Nanobody design against a DUF1659 domain

A site that mixes nonpolar side chains with polar and charged groups poses a problem of matching. A binder gains by shielding the nonpolar surface from water, but any polar group it buries along the way needs a new partner. The site here spans helix, strand and loop on a DUF1659 domain-containing protein from Eubacteriales, and the binder is a 121-residue nanobody (VHH). All structures are computer models, so every effect on binding is a prediction and none is a measurement.

Target sequence, possibly a single domain of the protein: MPVLTNPLNSRLQVKYSVGTDENGNSIIRTKTFSNIKASASNQDLMDVAQQLFSVQKHQVTSIIRVDENELINA

Starting nanobody: QVQLQESGGGLVQAGGSLRLSCAASRSIPNLNAQNWYRQPPGMQRELVATISKSGVEMYADSVKGRFTISRDRARNTVYLQMNSLKPEDTGVYYCNALVLSGRSGAIPPYWGQGTQVTVSS

Predicted structure:
């Protein structure tokens, strides 16, 4: 193959609700975890994120994995 | 019936280093993640670092680049290396372990009793 893919570190973005403001709007926060090994499984990341935020009693609304890849000539 | 015991806390000058240990009384079945939390004086407990069952490390922004979580599976021990300490790192540091159940079971985390870290200016 003339082009190789070199995976770089990934990021995990967790969006969660911490409650509602005085106007009744949901308060959404985002926590980003950087420097996640590209080899980390999606299931492992899901399990950890869900359980970490359940300890804090925050409702997770989405979990996003962001991967980056470097393209290299072979 | 897993017990966690933190050690390595103490008083340190700003800019200094400490290494915390969290020893488990036995290997933890169905482990999901092991974590370090801290509770600053008069504040809520906050996540500092986590290490997943497969070794994925995650850090709070306030400590990234200064703190390192690691694990020695043979000794059932998790470490937190804390470098470039600041007075705002002062607090009680707790380790915990999150375990997976085979169902939706809400298995409570295992918690240590905490170790005091005080960083003087």
């Amino acid at each position: 193959m003339p082009v190789l893919t070199n995976p770089l570190n990934s990021r995990l973005q967790v969006k969660y609700s911490v409650g509602t403001d005085e106007n009744g709007n949901s308060i959404i926060r985002t926590k980003t975890f950087s420097n996640i090994k590209a080899s980390a499984s999606n299931q492992d990341l899901m399990d950890v994120a869900q359980q970490l935020f359940s300890v804090q009693k925050h409702q997770v609304t989405s979990i996003i994995r962001v991967d980056e890849n470097e393209l290299i000539n072979a | 019936q897993v017990q966690l015991q933190e050690s390595g806390g103490g008083l340190v000058q700003a800019g200094g280093s400490l290494r915390l240990s969290c020893a488990a009384s036995r290997s933890i079945p169905n482990l999901n993640a092991q974590n370090w939390y801290r509770q600053p004086p008069g504040m809520q407990r906050e996540l500092v670092a986590t290490i997943s069952k497969s070794g994925v490390e995650m850090y709070a922004d306030s400590v990234k680049g200064r703190f390192t979580i690691s694990r020695d599976r043979a000794r059932n021990t998790v470490y937190l290396q804390m470098n470039s300490l600041k007075p705002e790192d002062t607090g009680v540091y707790y380790c915990n372990a999150l375990v997976l159940s085979g169902r939706s079971g809400a298995i409570p985390p295992y918690w240590g009793q905490g170790t005091q870290v005080t960083v003087s200016s």

Residues are numbered sequentially along each chain, without an antibody numbering scheme. Substitutions are always in the nanobody, and target residues are labelled as such. Each round is built on the best design so far and compared with it.

Round 1 makes P29S and Q34M in CDR1, with L98G and S101N in CDR3. The starting design has no reliable placement on the target, so the old residues have no known partners. The variant is expected to be a weaker binder and is dropped. It cannot be placed reliably either, which leaves no contacts to explain the result.

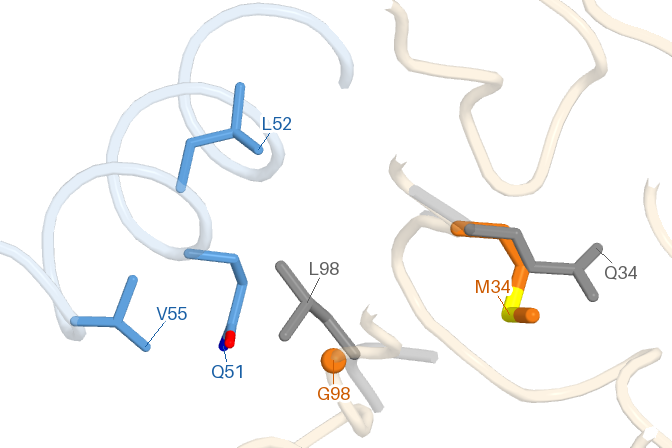
L98G and Q34M are shown with target Q51, L52 and V55, with old side chains in gray, new ones in orange and target residues in blue. Here and below, any dashes link polar atoms that lie close in one sampled model; the discussion ignores those that don't recur across predictions.

Round 2 returns to the start and makes A33L in CDR1 and Y59S in CDR2, again at positions without assignable contacts. This pair is expected to give a stronger binder and becomes the best design so far. A defined complex emerges, with L33 lying against V48, Q51 and L52 on the target helix. S59 forms a backbone-to-backbone hydrogen bond with target S34 and also hydrogen-bonds to target N35. Leucine plausibly covers nonpolar surface beyond alanine's reach, while a small serine may let the backbones meet more easily. The two effects cannot be separated here.

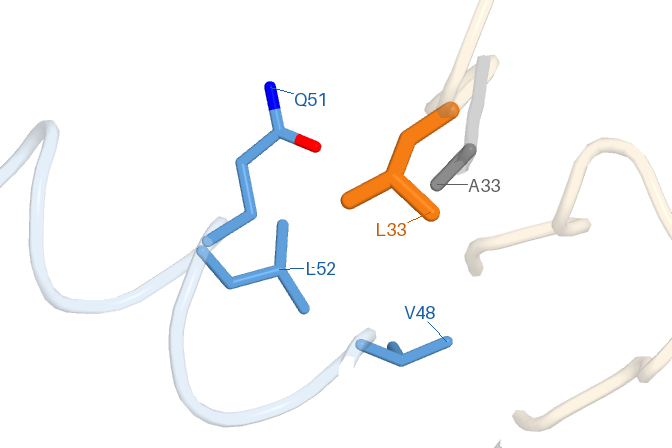
A33L is shown with target V48, Q51 and L52.

Round 3 tries T50G and S54Y in CDR2, where T50 rests on target L52 and S54 hydrogen-bonds to target D44. A much weaker binder is expected, and both are discarded. The model no longer settles on a binding position. Glycine removes the side chain that met the leucine, and tyrosine holds its hydroxyl much farther out than serine does, so either could be responsible.

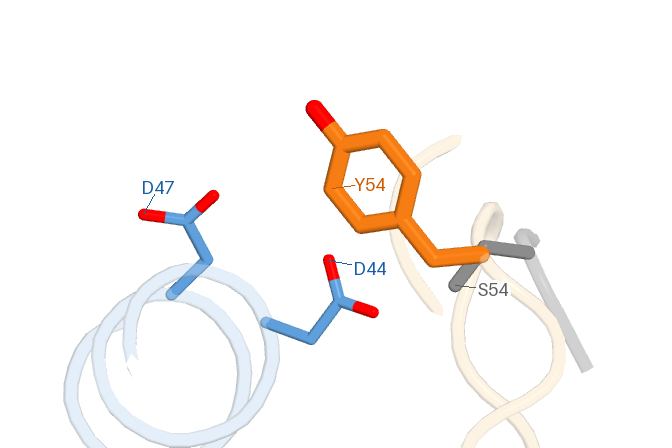
S54Y is shown with target D44 and D47.

Round 4 combines P29S in CDR1, V56I in CDR2, and L100I and I107V in CDR3. Of the old residues, only V56 has steady partners, target A40 and D44. The result is expected to be a much stronger binder, and all four carry forward. I56 keeps those partners and reaches target V48, while I100 now leans on target Q51. S29 and V107 make no lasting contact, and the bond from S54 to target D44 is lost. Closer packing along the helix, helped by the extra carbon at position 56, is a reasonable explanation, though no substitution is isolated.

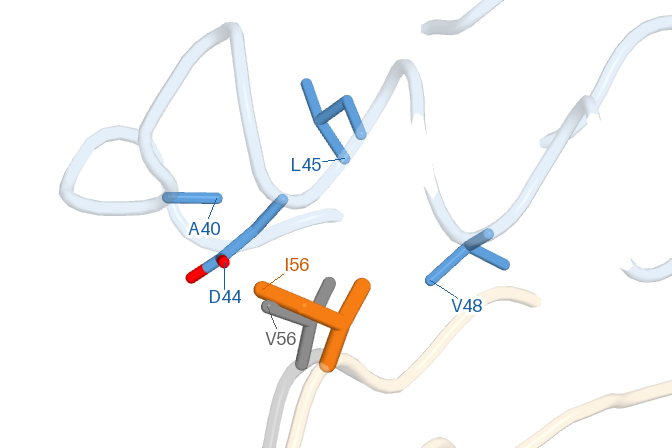
V56I is shown with target A40, D44, L45 and V48.

Round 5 introduces S59Q and L98H. S59 holds the backbone bond to target S34, and L98 grazes target Q51 and V55. The variant is expected to be a far weaker binder and is set aside. It has no dependable docking position. The longer glutamine may disturb the backbone pairing, or the polar histidine ring may sit poorly beside a valine.

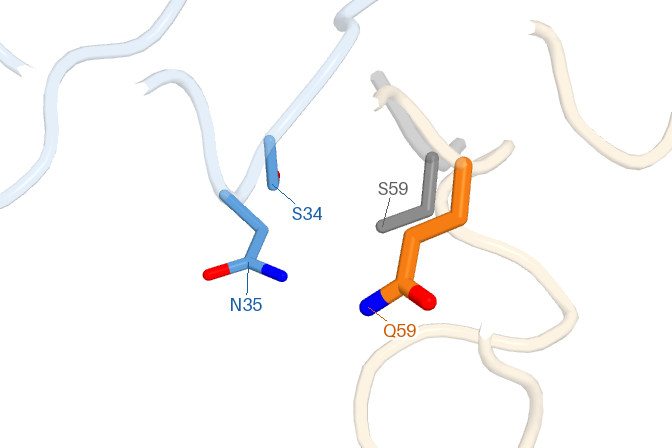
S59Q is shown with target S34 and N35.

Round 6 makes L33T and, in CDR3, P109L. L33 covers target V48, Q51 and L52, whereas P109 only brushes target V55. These changes are expected to make a much weaker binder, so neither is kept. T33 retains only target V48, and L109 has no steady partner. Nanobody N32 picks up target Q51, but I56 loses target V48, M58 loses target L12 and I100 loses target Q51. Threonine is probably too short and polar to stand in for leucine, although removing the proline may also unsettle CDR3.

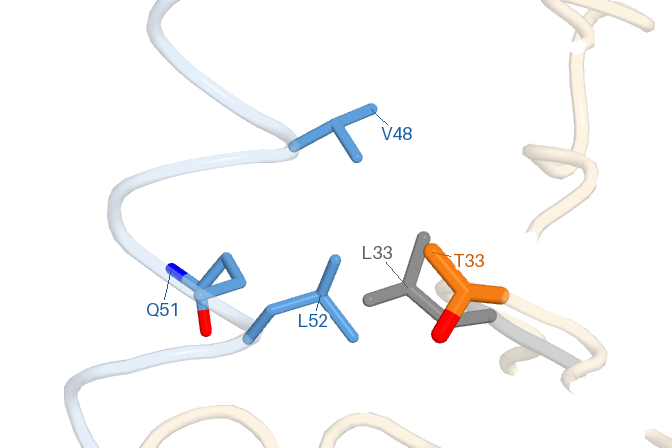
L33T is shown with target V48, Q51 and L52.

Round 7 pairs L33P with S52R in CDR2. L33 sits on the same helical patch, and S52 is in marginal contact with target V48. Again a far weaker binder is expected, and the pair is rejected. No trustworthy complex forms in the model. Proline shortens the side chain and constrains the backbone, while arginine brings bulk and charge next to a nonpolar residue, and either might upset the fit.

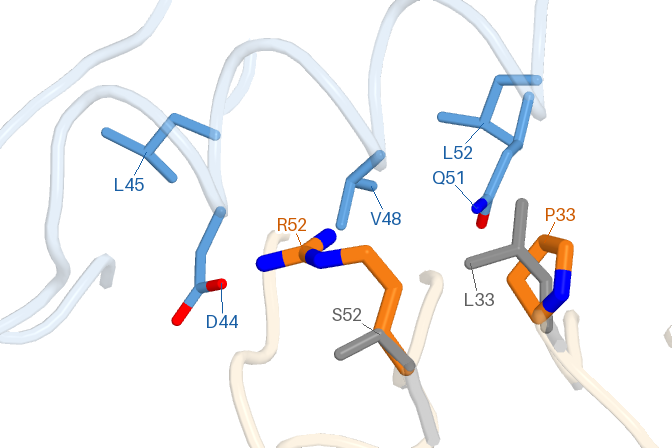
L33P and S52R, laid onto the earlier design's pose, are shown with target D44, L45, V48, Q51 and L52.

Round 8 restores two starting residues with S29P and S59Y. S29 has no steady partner, and S59 pairs with the backbone of target S34. The reversion is expected to be a much weaker binder and is not adopted. Its placement is uncertain. Position 59 is the likelier cause because it lies in the interface, but proline could act through the shape of CDR1.

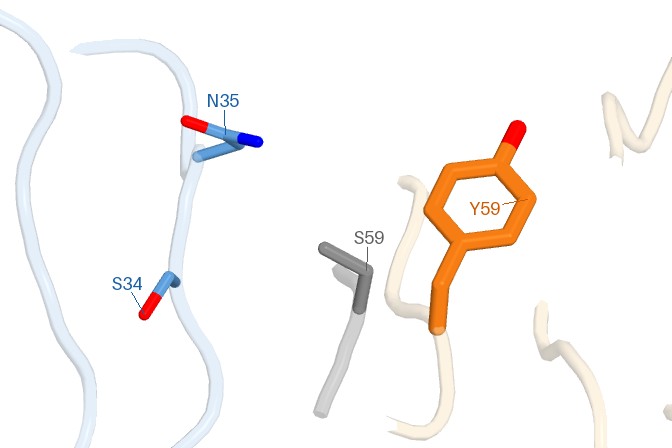
S59Y is shown with target S34 and N35.

Round 9 tests L33F and, in CDR2, E57R. L33 contacts target V48, Q51 and L52, and E57 lightly touches target N35 and I36. The expectation is a much weaker binder, so the best design so far stands. The variant lacks a credible binding position. A rigid aromatic ring may not fit where leucine does, but the charge reversal at position 57 could matter as much.

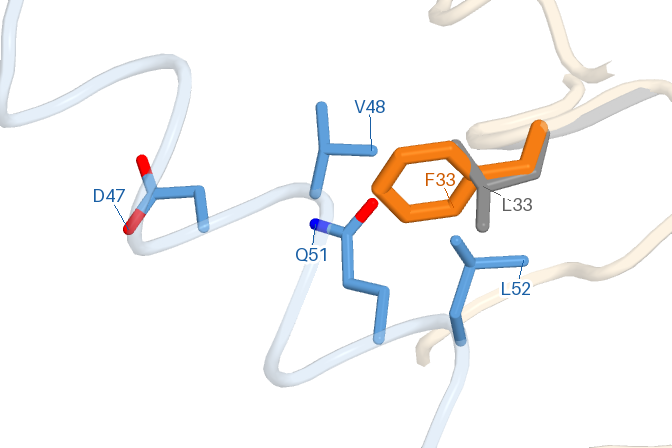
L33F, laid onto the earlier design's pose, is shown with target D47, V48, Q51 and L52.

Round 10 combines S59Y with L98I, replacing the partner of target S34 and the leucine that skims target Q51 and V55. This design is expected to be a far weaker binder and is dropped. Yet Y59 keeps the backbone bond and lies against target S34 and N35, while I98 meets target L52. These contacts do not explain the loss, but they show that tyrosine need not break the backbone pairing.

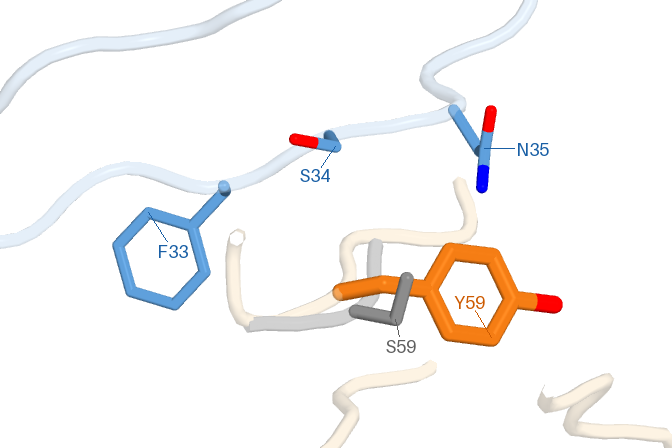
S59Y is shown with target F33, S34 and N35.

Round 11 makes I56V and L98F. I56 rests against target A40, D44 and V48, and L98 is at the edge of target Q51 and V55. Together they are expected to yield a much weaker binder, and neither carries forward. F98 presses on target Q51 and V55, and hydrogen bonds appear from N32 to target Q51 and from S54 to target D44. However, V56 no longer reaches target V48, and I100 leaves target Q51. Both contacts arrived in round 4, which suggests that this packing is worth more than the added hydrogen bonds.

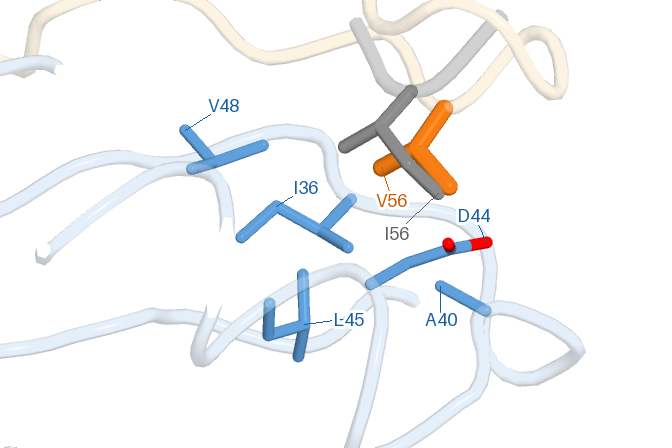
I56V is shown with target I36, A40, D44, L45 and V48.

Round 12 puts I56V with S59Y, changing the residue on target A40, D44 and V48 and the one paired with target S34. A much weaker binder is expected here too, and the variant is discarded. The model cannot place it with confidence. Both substitutions have appeared in designs that could be placed, so the trouble may come from altering both parts of the CDR2 contact at once.

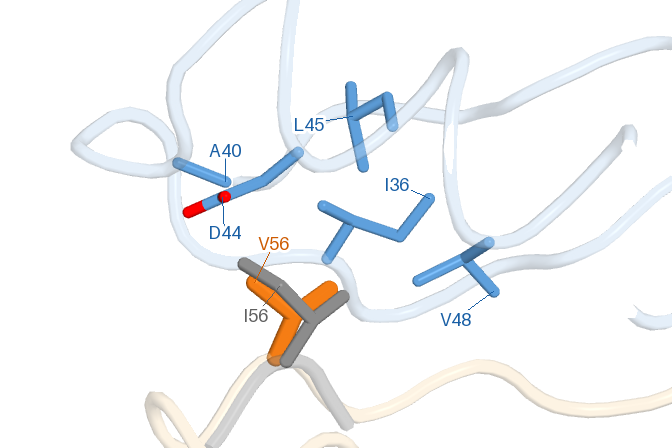
I56V is shown with target I36, A40, D44, L45 and V48.

Round 13 makes Q34I and S54T. Q34 has no steady contact, and S54 now only just reaches target D44. The new design is expected to be a stronger binder and takes over as the best design so far. T54 hydrogen-bonds to target D44, and I56 extends its packing to target L45. Threonine keeps a short hydroxyl side chain, and its branching may hold that group toward the carboxylate. I34 has no steady partner, though an indirect contribution remains possible.

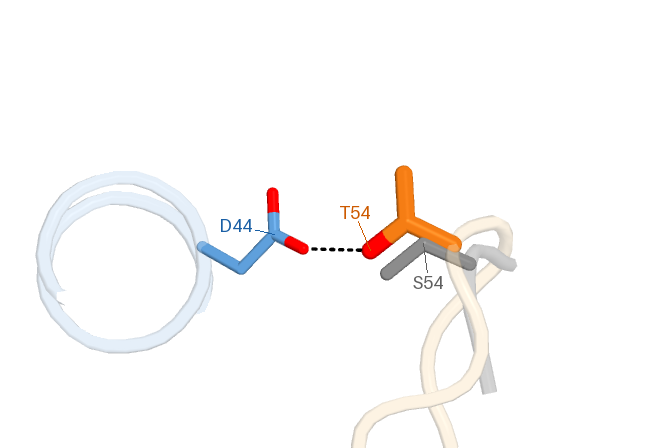
S54T is shown with target D44.

Round 14 tries T50M and V107I. At this stage T50 grazes target V48 and L52, and V107 has no lasting contact. The pair is expected to make a weaker binder and is not retained. M50 does settle against target V48 and L52, and I107 brushes target V55. Elsewhere, framework L47 loses its backbone hydrogen bond to target K31, I56 loses target L45 and L98 loses target V55. The longer methionine may gain its own contacts by nudging its neighbors away from theirs.

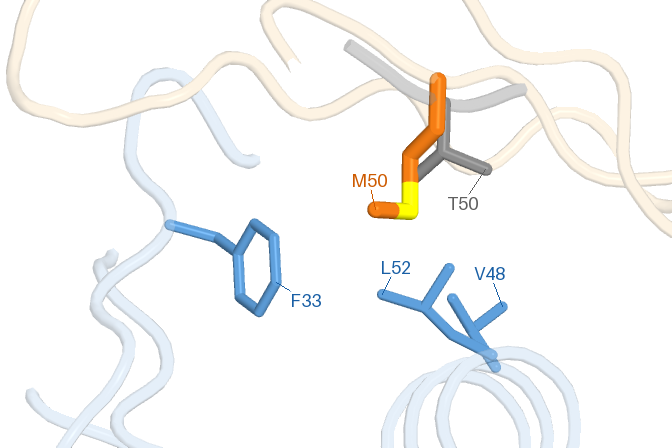
T50M is shown with target F33, V48 and L52.

Round 15 introduces S59D and L98R. S59 bonds to the backbone of target S34, and L98 now lies firmly against target Q51 and V55. The variant is expected to be a far weaker binder and is rejected. No reliable complex is found. Both substitutions put a charge into the interface, and the cost of stripping water from either is a possible cause.

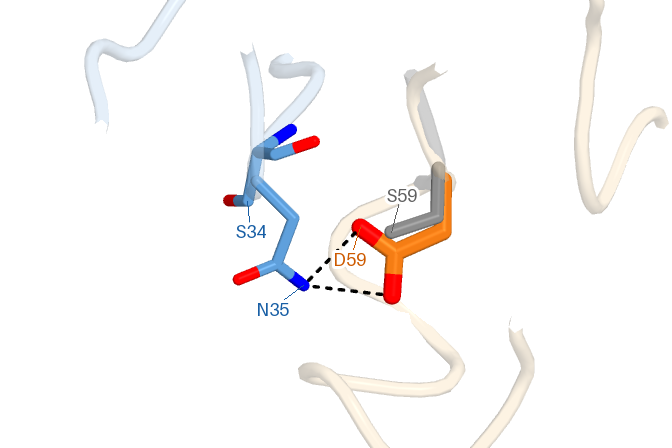
S59D is shown with target S34 and N35.

Round 16 makes S52D and P109T, at residues that lightly touch target V48 and V55, respectively. A weaker binder is expected, so the best design so far is unchanged. D52 and T109 sit more closely on those valines, but T54 loses its bond to target D44 and L98 loses target Q51. A carboxylate gains little from a valine and may repel target D44, although the loss of proline could also contribute.

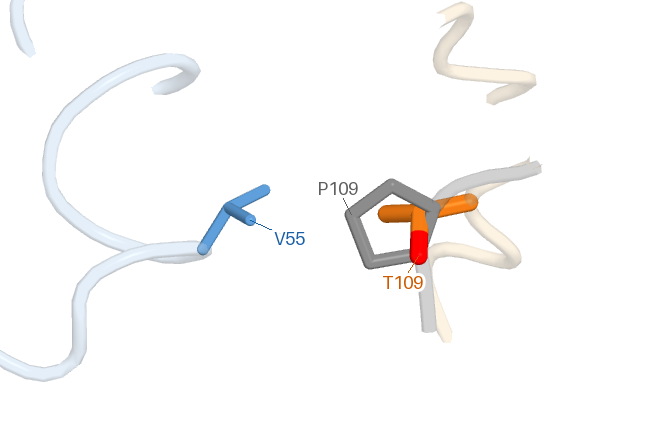
P109T is shown with target V55.

Round 17 combines N32R in CDR1 with T50S, S52N and T54G. N32 grazes target Q51, T50 skims target V48 and L52, S52 brushes target V48, and T54 hydrogen-bonds to target D44. This set is expected to give a much weaker binder and is dropped. The binding position becomes uncertain. Glycine cannot supply the hydroxyl for target D44, but with so many changes the cause remains open.

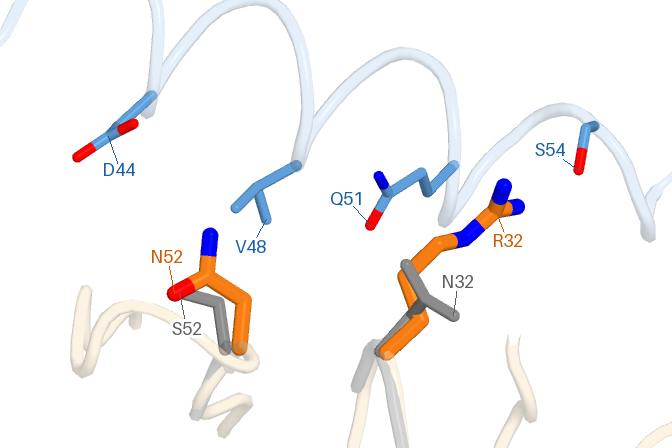
N32R and S52N, laid onto the earlier design's pose, are shown with target D44, V48, Q51 and S54.

The best design overall comes from round 13 and carries P29S, A33L, Q34I, S54T, V56I, Y59S, L100I and I107V. It is expected to be a much stronger binder than the start, and its modelled interface is of moderate confidence.

Final nanobody: QVQLQESGGGLVQAGGSLRLSCAASRSISNLNLINWYRQPPGMQRELVATISKTGIEMSADSVKGRFTISRDRARNTVYLQMNSLKPEDTGVYYCNALVISGRSGAVPPYWGQGTQVTVSS

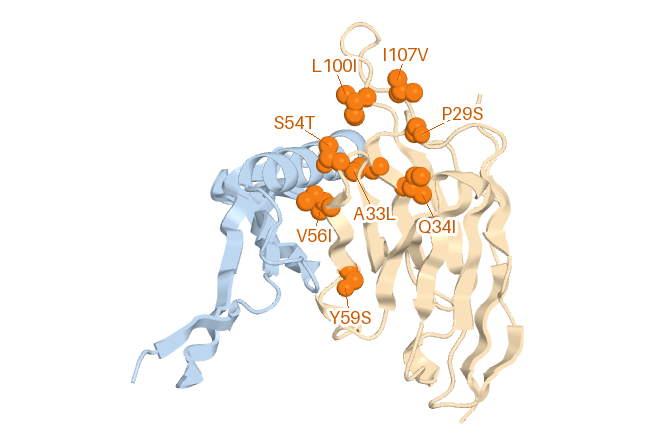
The whole final complex is shown with the target in pale blue, the binder in pale orange and side chains that differ from the start as orange spheres.

The predictions favor a binder that covers the target helix with medium-sized aliphatic side chains. L33 lies on target V48, Q51 and L52, I56 on target A40, D44, L45 and V48, L98 on target Q51 and V55, and I100 on target Q51. A short hydroxyl side chain, T54, suits target D44. Along the target strand, the backbones of L47, S59 and D61 hydrogen-bond to target K31, S34 and T32, respectively, with serine the preferred residue among those tried at position 59. M58 fits among target L12, F33, I36 and V48, and L47 also rests on target F33 and L52, though L47, M58 and D61 are never varied.

Since every round changes several residues, the cautions are tentative. The predictions argue against shorter or aromatic residues at position 33, valine at 56, larger or charged residues at 59 and replacements for L98. They also disfavor a long side chain at 50, charge at 52 and loss of the short hydroxyl side chain at 54. On this target, a new contact tends not to pay when it costs the packing already in place.